Mutating a nanobody against dynein light chain

Target, dynein light chain from Chelicerata: MLHFMFSAFRHKQHSTADHRRYSLTATSTLTEEDVIRNELKIQAAEMPHHMQKFAIKSASQACHIFTTEKHIAESIKQDFDSAFKPTWHCIVGRNWGSCVTHSKHCYIRLLFKDLTILLYKSSSYRIH

Starting nanobody, numbered sequentially along its chain: EVQLVESGGGLVQAGGSLRLSCVASGITVSTSGMAWYRQPPGNERDWVATIYRDWIDYADSVKGRFTVSRDNAKNTLYLQMNSLEPEDTATYYCWDYQSEIWGQGTLVTVSS

Predicted starting complex, target first:
Amino acid sequence: MLHFMFSAFRHKQHSTADHRRYSLTATSTLTEEDVIRNELKIQAAEMPHHMQKFAIKSASQACHIFTTEKHIAESIKQDFDSAFKPTWHCIVGRNWGSCVTHSKHCYIRLLFKDLTILLYKSSSYRIH
Amino acid sequence: EVQLVESGGGLVQAGGSLRLSCVASGITVSTSGMAWYRQPPGNERDWVATIYRDWIDYADSVKGRFTVSRDNAKNTLYLQMNSLEPEDTATYYCWDYQSEIWGQGTLVTVSS
């Protein structure tokens, strides 16, 4: 299972060149769902498999419906907060690095064309 | 306060069917992410299925045999279990992702 995810990392390198193509999705083929599905890849995951499948579904829908990174991120975060337990964070964009501390089994990074989608649940602190 | 109460467990022969119920209070089943888990004797709890709105997913071992559904008016989650196998013997638990509350469980024993 995990080695498939590392293989997906290797393929990510070639999709970043198509970021302009993402903004021109108006060609409206009858298989838009298939195109989005085929281009959505897991770069990294520490998450139960059923939650990874939900993340792919949520991200695919968000990228189909919304055009701005903020609205895509909001949509995915809201789905996860509602389906599982708050508080999830979602970051969508291009050309950035990330370093986050996340709750056990609550991390996934997806690639849609040249967009990187980071979704994780952070730990909470209680000071006493 | 969130409470989950499972029922419907019992002894059934292999190939038989059972329907489990999870009556919820303190949460709304129709809008909550919820799951079924099971704990075989002497083992850890295993994920069985998750439901959130119209999204449902099942463990590979139960696909095609188990169906999750809910009755919003009764605030109840169901697990319909068909074609039961001895390996399905376990205590079945309802789980609410929001509250992270477990029910007390209902025992299912499948005899060969």

All structures and effects described here are computed predictions, not measurements.

1. Should we expect G33K/Y52H to boost binding? Result: No, expect a steep decline. In the starting design, Gly33 in CDR1 grazes the target's Ser82 and Ala83, while Tyr52 in CDR2 packs against both and against its Phe54. The variant has no reliable pose. Lysine may crowd the site, or histidine may be too polar for it.

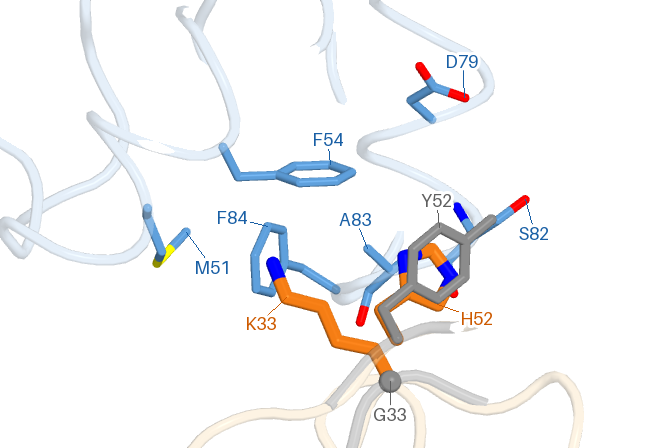
G33K/Y52H near target Phe54, Ser82 and Ala83, with old side chains gray, new ones orange and target residues blue. In every panel, a dashed line is a polar contact in that particular model; the text goes by what most predictions agree on, which may be fewer bonds.

2. How does Y97E affect recognition of the target? Result: Predicted recognition suffers badly. Tyr97 in CDR3 hydrogen-bonds to the target's His50 and rests against its Phe84. With glutamate, the model cannot place the binder confidently, plausibly because a charged side chain cannot replace the ring's nonpolar contact.

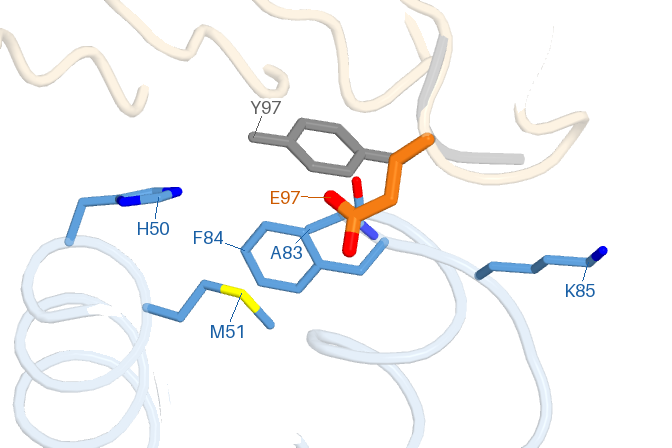
Y97E with target His50 and Phe84.

3. Does Y52F strengthen or weaken binding? Result: It is predicted to strengthen it. Like tyrosine, Phe52 packs against the target's Phe54, Ser82 and Ala83, so the contacts alone do not explain the gain. Removing the hydroxyl may spare the cost of burying a polar group. This variant becomes the working design.

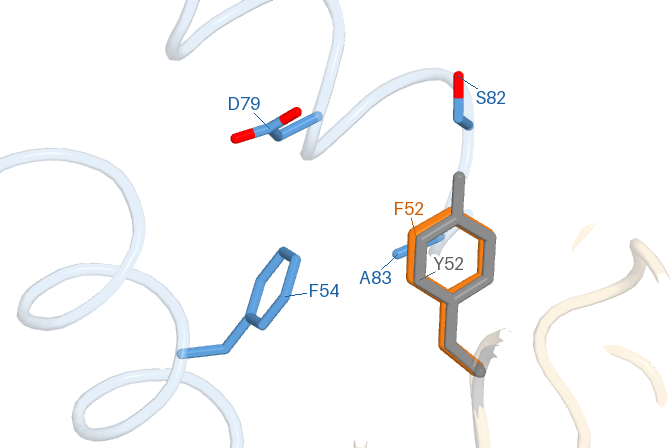
Y52F with target Phe54, Ser82 and Ala83.

4. Does T31R/Y97I damage binding? Result: It does; predicted binding suffers severely. Thr31 in CDR1 only brushes the target's Ser82, whereas Tyr97 engages its His50 and Phe84. No dependable pose remains. Isoleucine lacks both ring and hydroxyl, a likely cost, though the bulky arginine could also contribute.

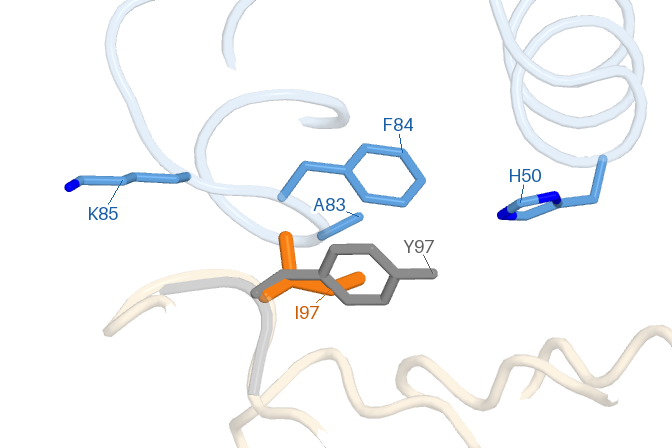
Y97I with target His50 and Phe84.

5. Is binding better after S32A/W55F, or not? Result: Better, according to the prediction. Position 32 in CDR1 has no steady target contact before or after. In CDR2, Trp55 lies against the target's His50, Phe54 and Lys57; Phe55, in a shifted pose, meets its Lys53 and Phe54. The smaller ring may sit better on this helix, but neither mutation is tested alone. Both join the working design.

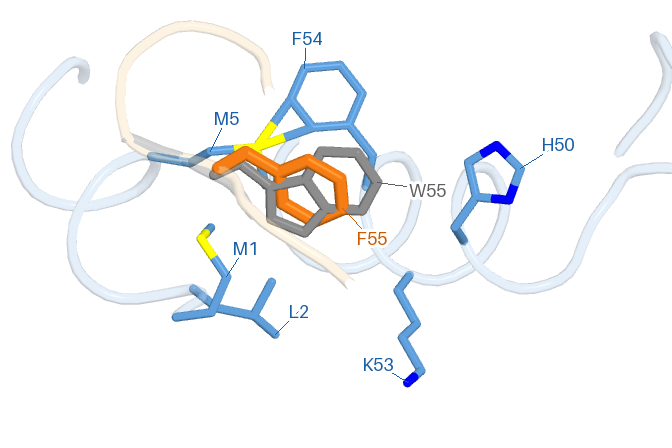
W55F with target His50, Lys53 and Phe54.

6. Should we expect F52I/E100Q to boost binding? Result: No, expect a large drop. As the pose moves, Ile52 keeps the target's Phe54 and Ala83 but trades Ser82 for Phe84, which the binder's Gln98 now also packs against. In CDR3, Gln100 still touches the target's Lys85 but lacks glutamate's salt bridge. Losing the ring, the charge or both could be responsible.

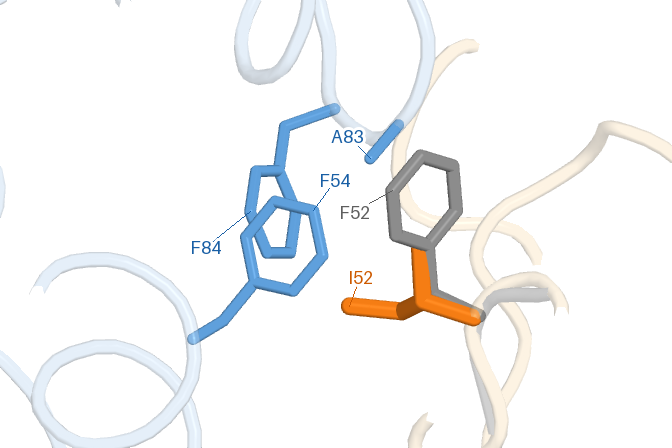
F52I with target Phe54, Ala83 and Phe84.

7. What does G33T/D54I do to recognition? Result: Modelled recognition is far poorer. The binder's Gly33 lightly touches the target's Ala83, and Asp54 in CDR2 has no consistent partner. The variant finds no convincing pose. These sparse contacts explain little, though two branched side chains might disturb the loops.

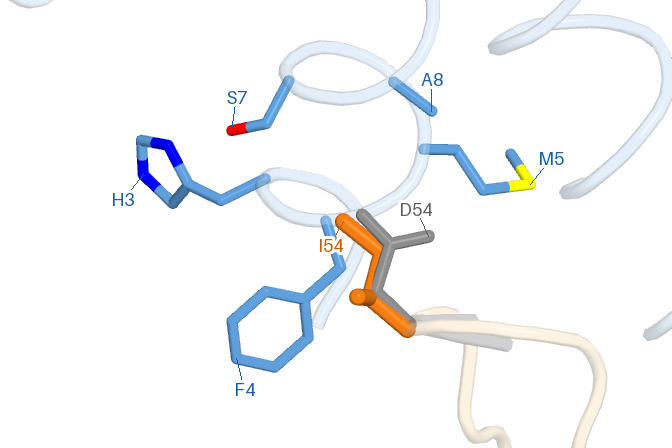
D54I with target His3, Phe4 and Met5.

8. Does D54T/Q98S strengthen or weaken binding? Result: It is predicted to weaken it greatly. The binder's Asp54 makes no steady contact, but its Gln98 hydrogen-bonds to the target backbone at Asp81, Ser82 and Phe84. The variant cannot be placed reliably. Serine may be too short to reach that backbone, although the two mutations share the outcome.

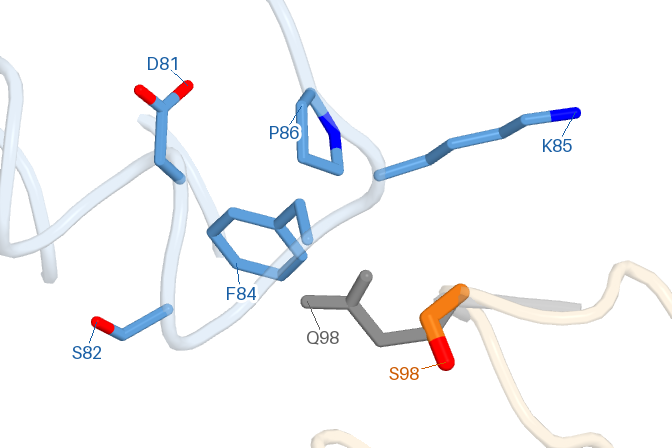
Q98S with target Asp81, Ser82 and Phe84.

9. Does F52L/F55M damage binding? Result: It does; expected binding falls sharply. Both binder rings pack against the target's Phe54, with Phe52 also covering its Ser82 and Ala83, and Phe55 its Lys53. Their replacements give no trustworthy pose. Both remain hydrophobic, which suggests that shape matters in at least one position.

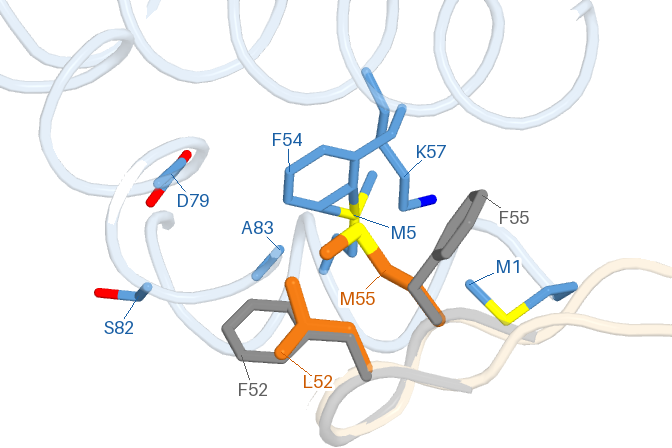
F52L/F55M with target Phe54, Ser82 and Ala83.

10. Is binding better after F55I? Result: No, it is predicted to be much worse. The binder's Phe55 rests on the target's Lys53 and Phe54, and isoleucine leaves the pose uncertain. This single mutation suggests that a flat aromatic face fits here better than a branched hydrocarbon.

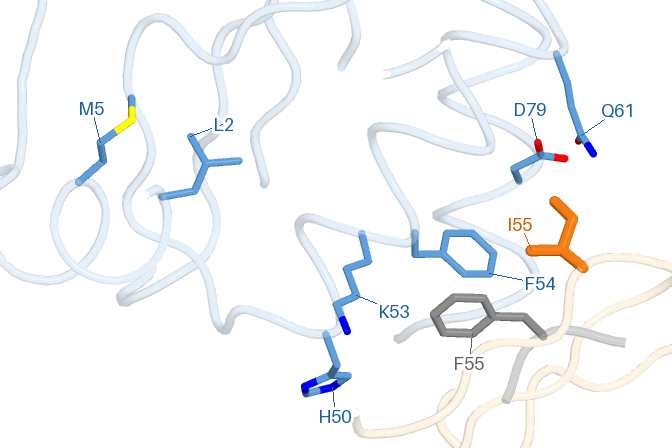
F55I with target Lys53 and Phe54.

11. Should we expect D54T to boost binding? Result: No, expect a decline. The binder's Thr54 gains a hydrogen bond to the target's Lys57 in a shifted pose, where aspartate has no steady contact. That gain does not explain the loss; perhaps the negative charge is more useful near lysine. The milder outcome than in step 8 implicates Q98S there.

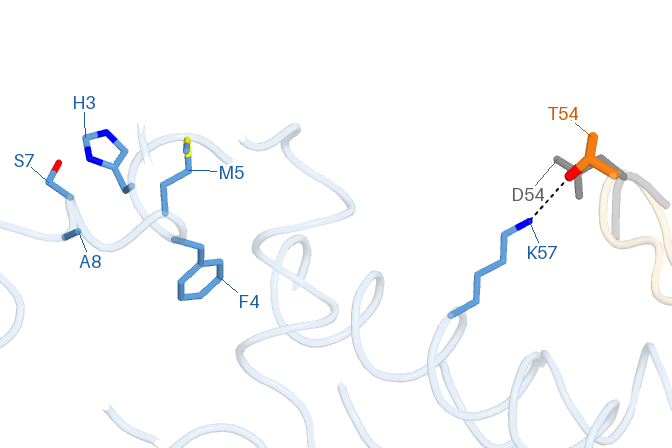
D54T with target Lys57.

12. How does G33S affect recognition? Result: Predicted recognition improves. Where glycine only skims the target's Ala83, Ser33 packs against it and hydrogen-bonds to its backbone. The pose adjusts: the binder's Gln98 gives up its bond to the target's Phe84 backbone but gains packing and a backbone hydrogen bond with Lys85. A small hydroxyl side chain seems to fit this gap, and G33S enters the working design.

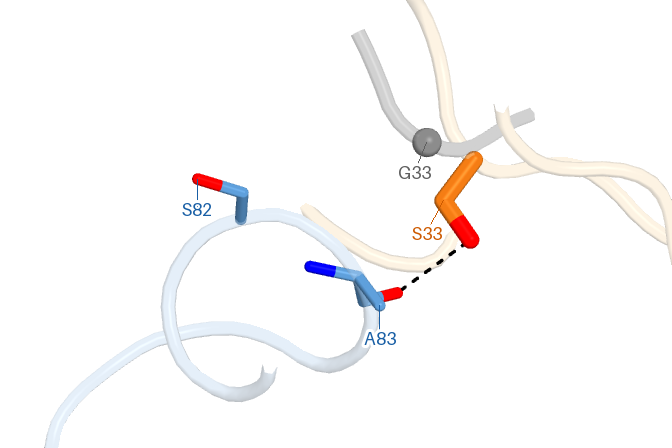
G33S with target Ser82 and Ala83.

13. Does T50S strengthen or weaken binding? Result: It is predicted to weaken it substantially. Thr50 in CDR2 packs against the target's His50, but serine hardly reaches it, and the pose shifts. Threonine's extra methyl group probably fills the space against the histidine ring.

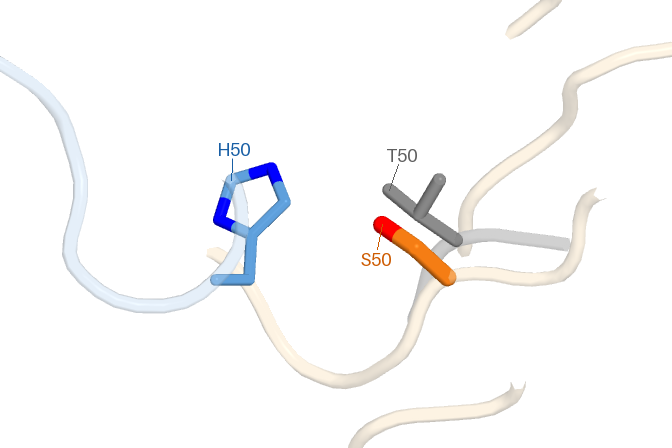
T50S with target His50.

14. Does Q98D damage binding? Result: It does; modelled binding suffers heavily. The binder's Gln98 hydrogen-bonds to the backbone of the target's Asp81 and Ser82 and also holds its Lys85. Aspartate yields no reliable pose. It is shorter, lacks the amide that can donate bonds to backbone carbonyls, and may be repelled by Asp81.

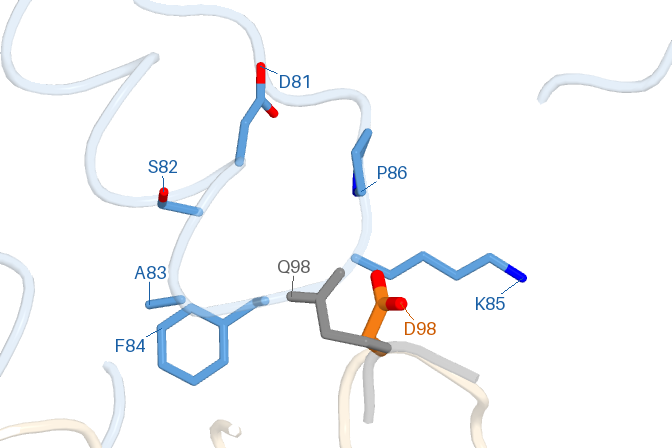
Q98D with target Asp81, Ser82 and Lys85.

15. Is binding better after D57S, or not? Result: Not better; predicted binding is about the same. Asp57 in CDR2 packs against the target's His50 and Lys53 and forms a salt bridge with the lysine. Serine keeps only His50 as the pose moves, so the bridge appears dispensable. The working design retains Asp57.

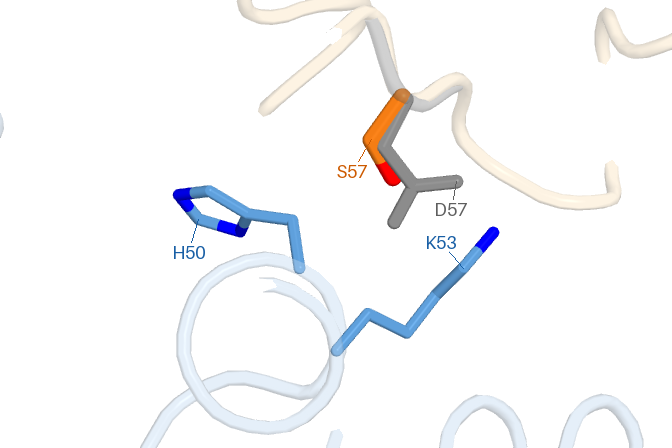
D57S with target His50 and Lys53.

16. Should we expect F52S to boost binding? Result: No, expect a major decline. The binder's Phe52 spans the target's Phe54, Ser82 and Ala83, and without it no pose is dependable. Small, polar serine presumably leaves this patch uncovered.

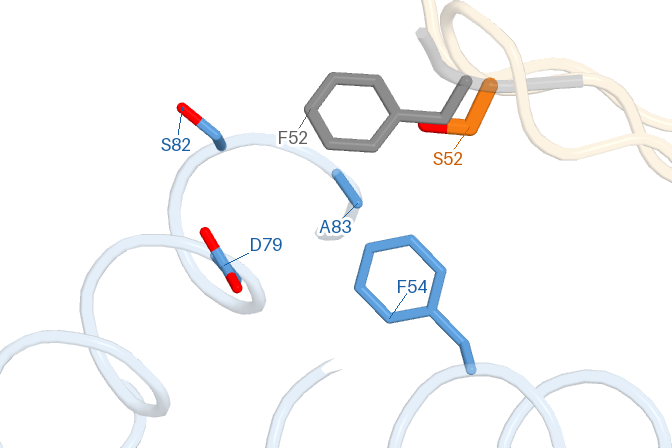
F52S with target Phe54, Ser82 and Ala83.

17. What does F55G do to recognition? Result: Predicted recognition deteriorates sharply. Glycine removes the binder ring that lies against the target's Lys53 and Phe54, and the placement becomes uncertain. Together with step 10, this points to a need for both size and aromatic shape.

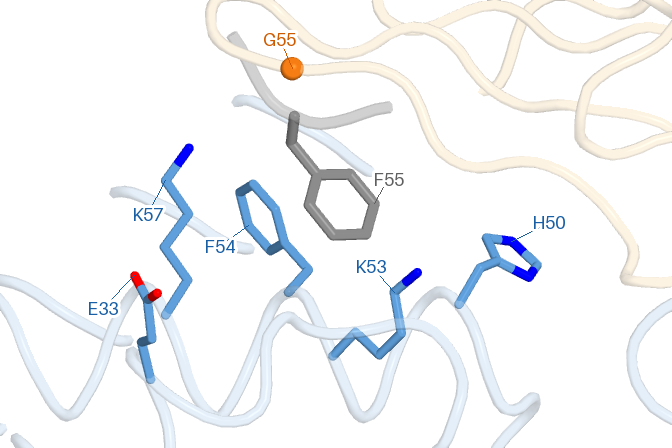
F55G with target Lys53 and Phe54.

18. Does S33N/F55L strengthen or weaken binding? Result: It is predicted to weaken it drastically. The binder's Ser33 bonds to the target's Ala83 backbone, and its Phe55 covers the target's Lys53 and Phe54. The variant has no convincing pose. Losing the ring could suffice, judging by steps 10 and 17, but asparagine may also be too large.

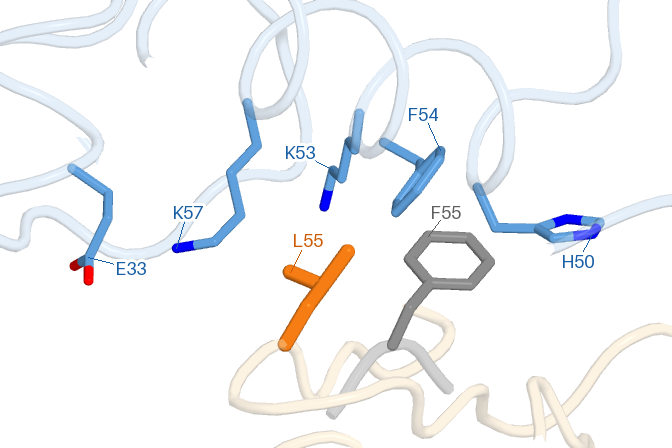
F55L with target Lys53 and Phe54.

The best design is the one from step 12, carrying S32A/G33S/Y52F/W55F. Its interface is modelled with confidence, and its predicted binding is far better than that of the starting design.

Final sequence: EVQLVESGGGLVQAGGSLRLSCVASGITVSTASMAWYRQPPGNERDWVATIFRDFIDYADSVKGRFTVSRDNAKNTLYLQMNSLEPEDTATYYCWDYQSEIWGQGTLVTVSS

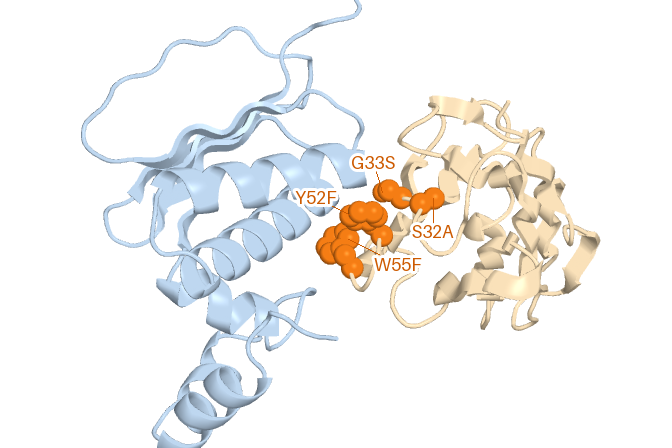
The final complex, with the target pale blue, the binder pale orange and side chains that differ from the start as orange spheres.

The predictions favor aromatic rings at binder positions 52 and 55, packed against the target's Phe54, with phenylalanine at both in the best design. They also favor Thr50 and Tyr97 against the target's His50, which the binder's framework Trp47 touches too. Along the target's Asp81 to Lys85, the preferred partners are a small serine at binder position 33 and the longer amide of Gln98, both bonding to backbone. Larger residues at 33 fare badly, but appear only in paired mutations.

Charge pairs seem to differ in value. The binder's Asp54, which forms a salt bridge with the target's Lys57 in the final model, is preferred to threonine, while Asp57 can give up its bridge to the target's Lys53 with little predicted effect. The bridges from binder Arg53 to target Asp79 and from binder Glu100 to target Lys85 are never tested alone. Above all, the predictions argue against losing the rings at binder positions 52, 55 and 97, trimming Thr50, or replacing Gln98 with a short or acidic side chain.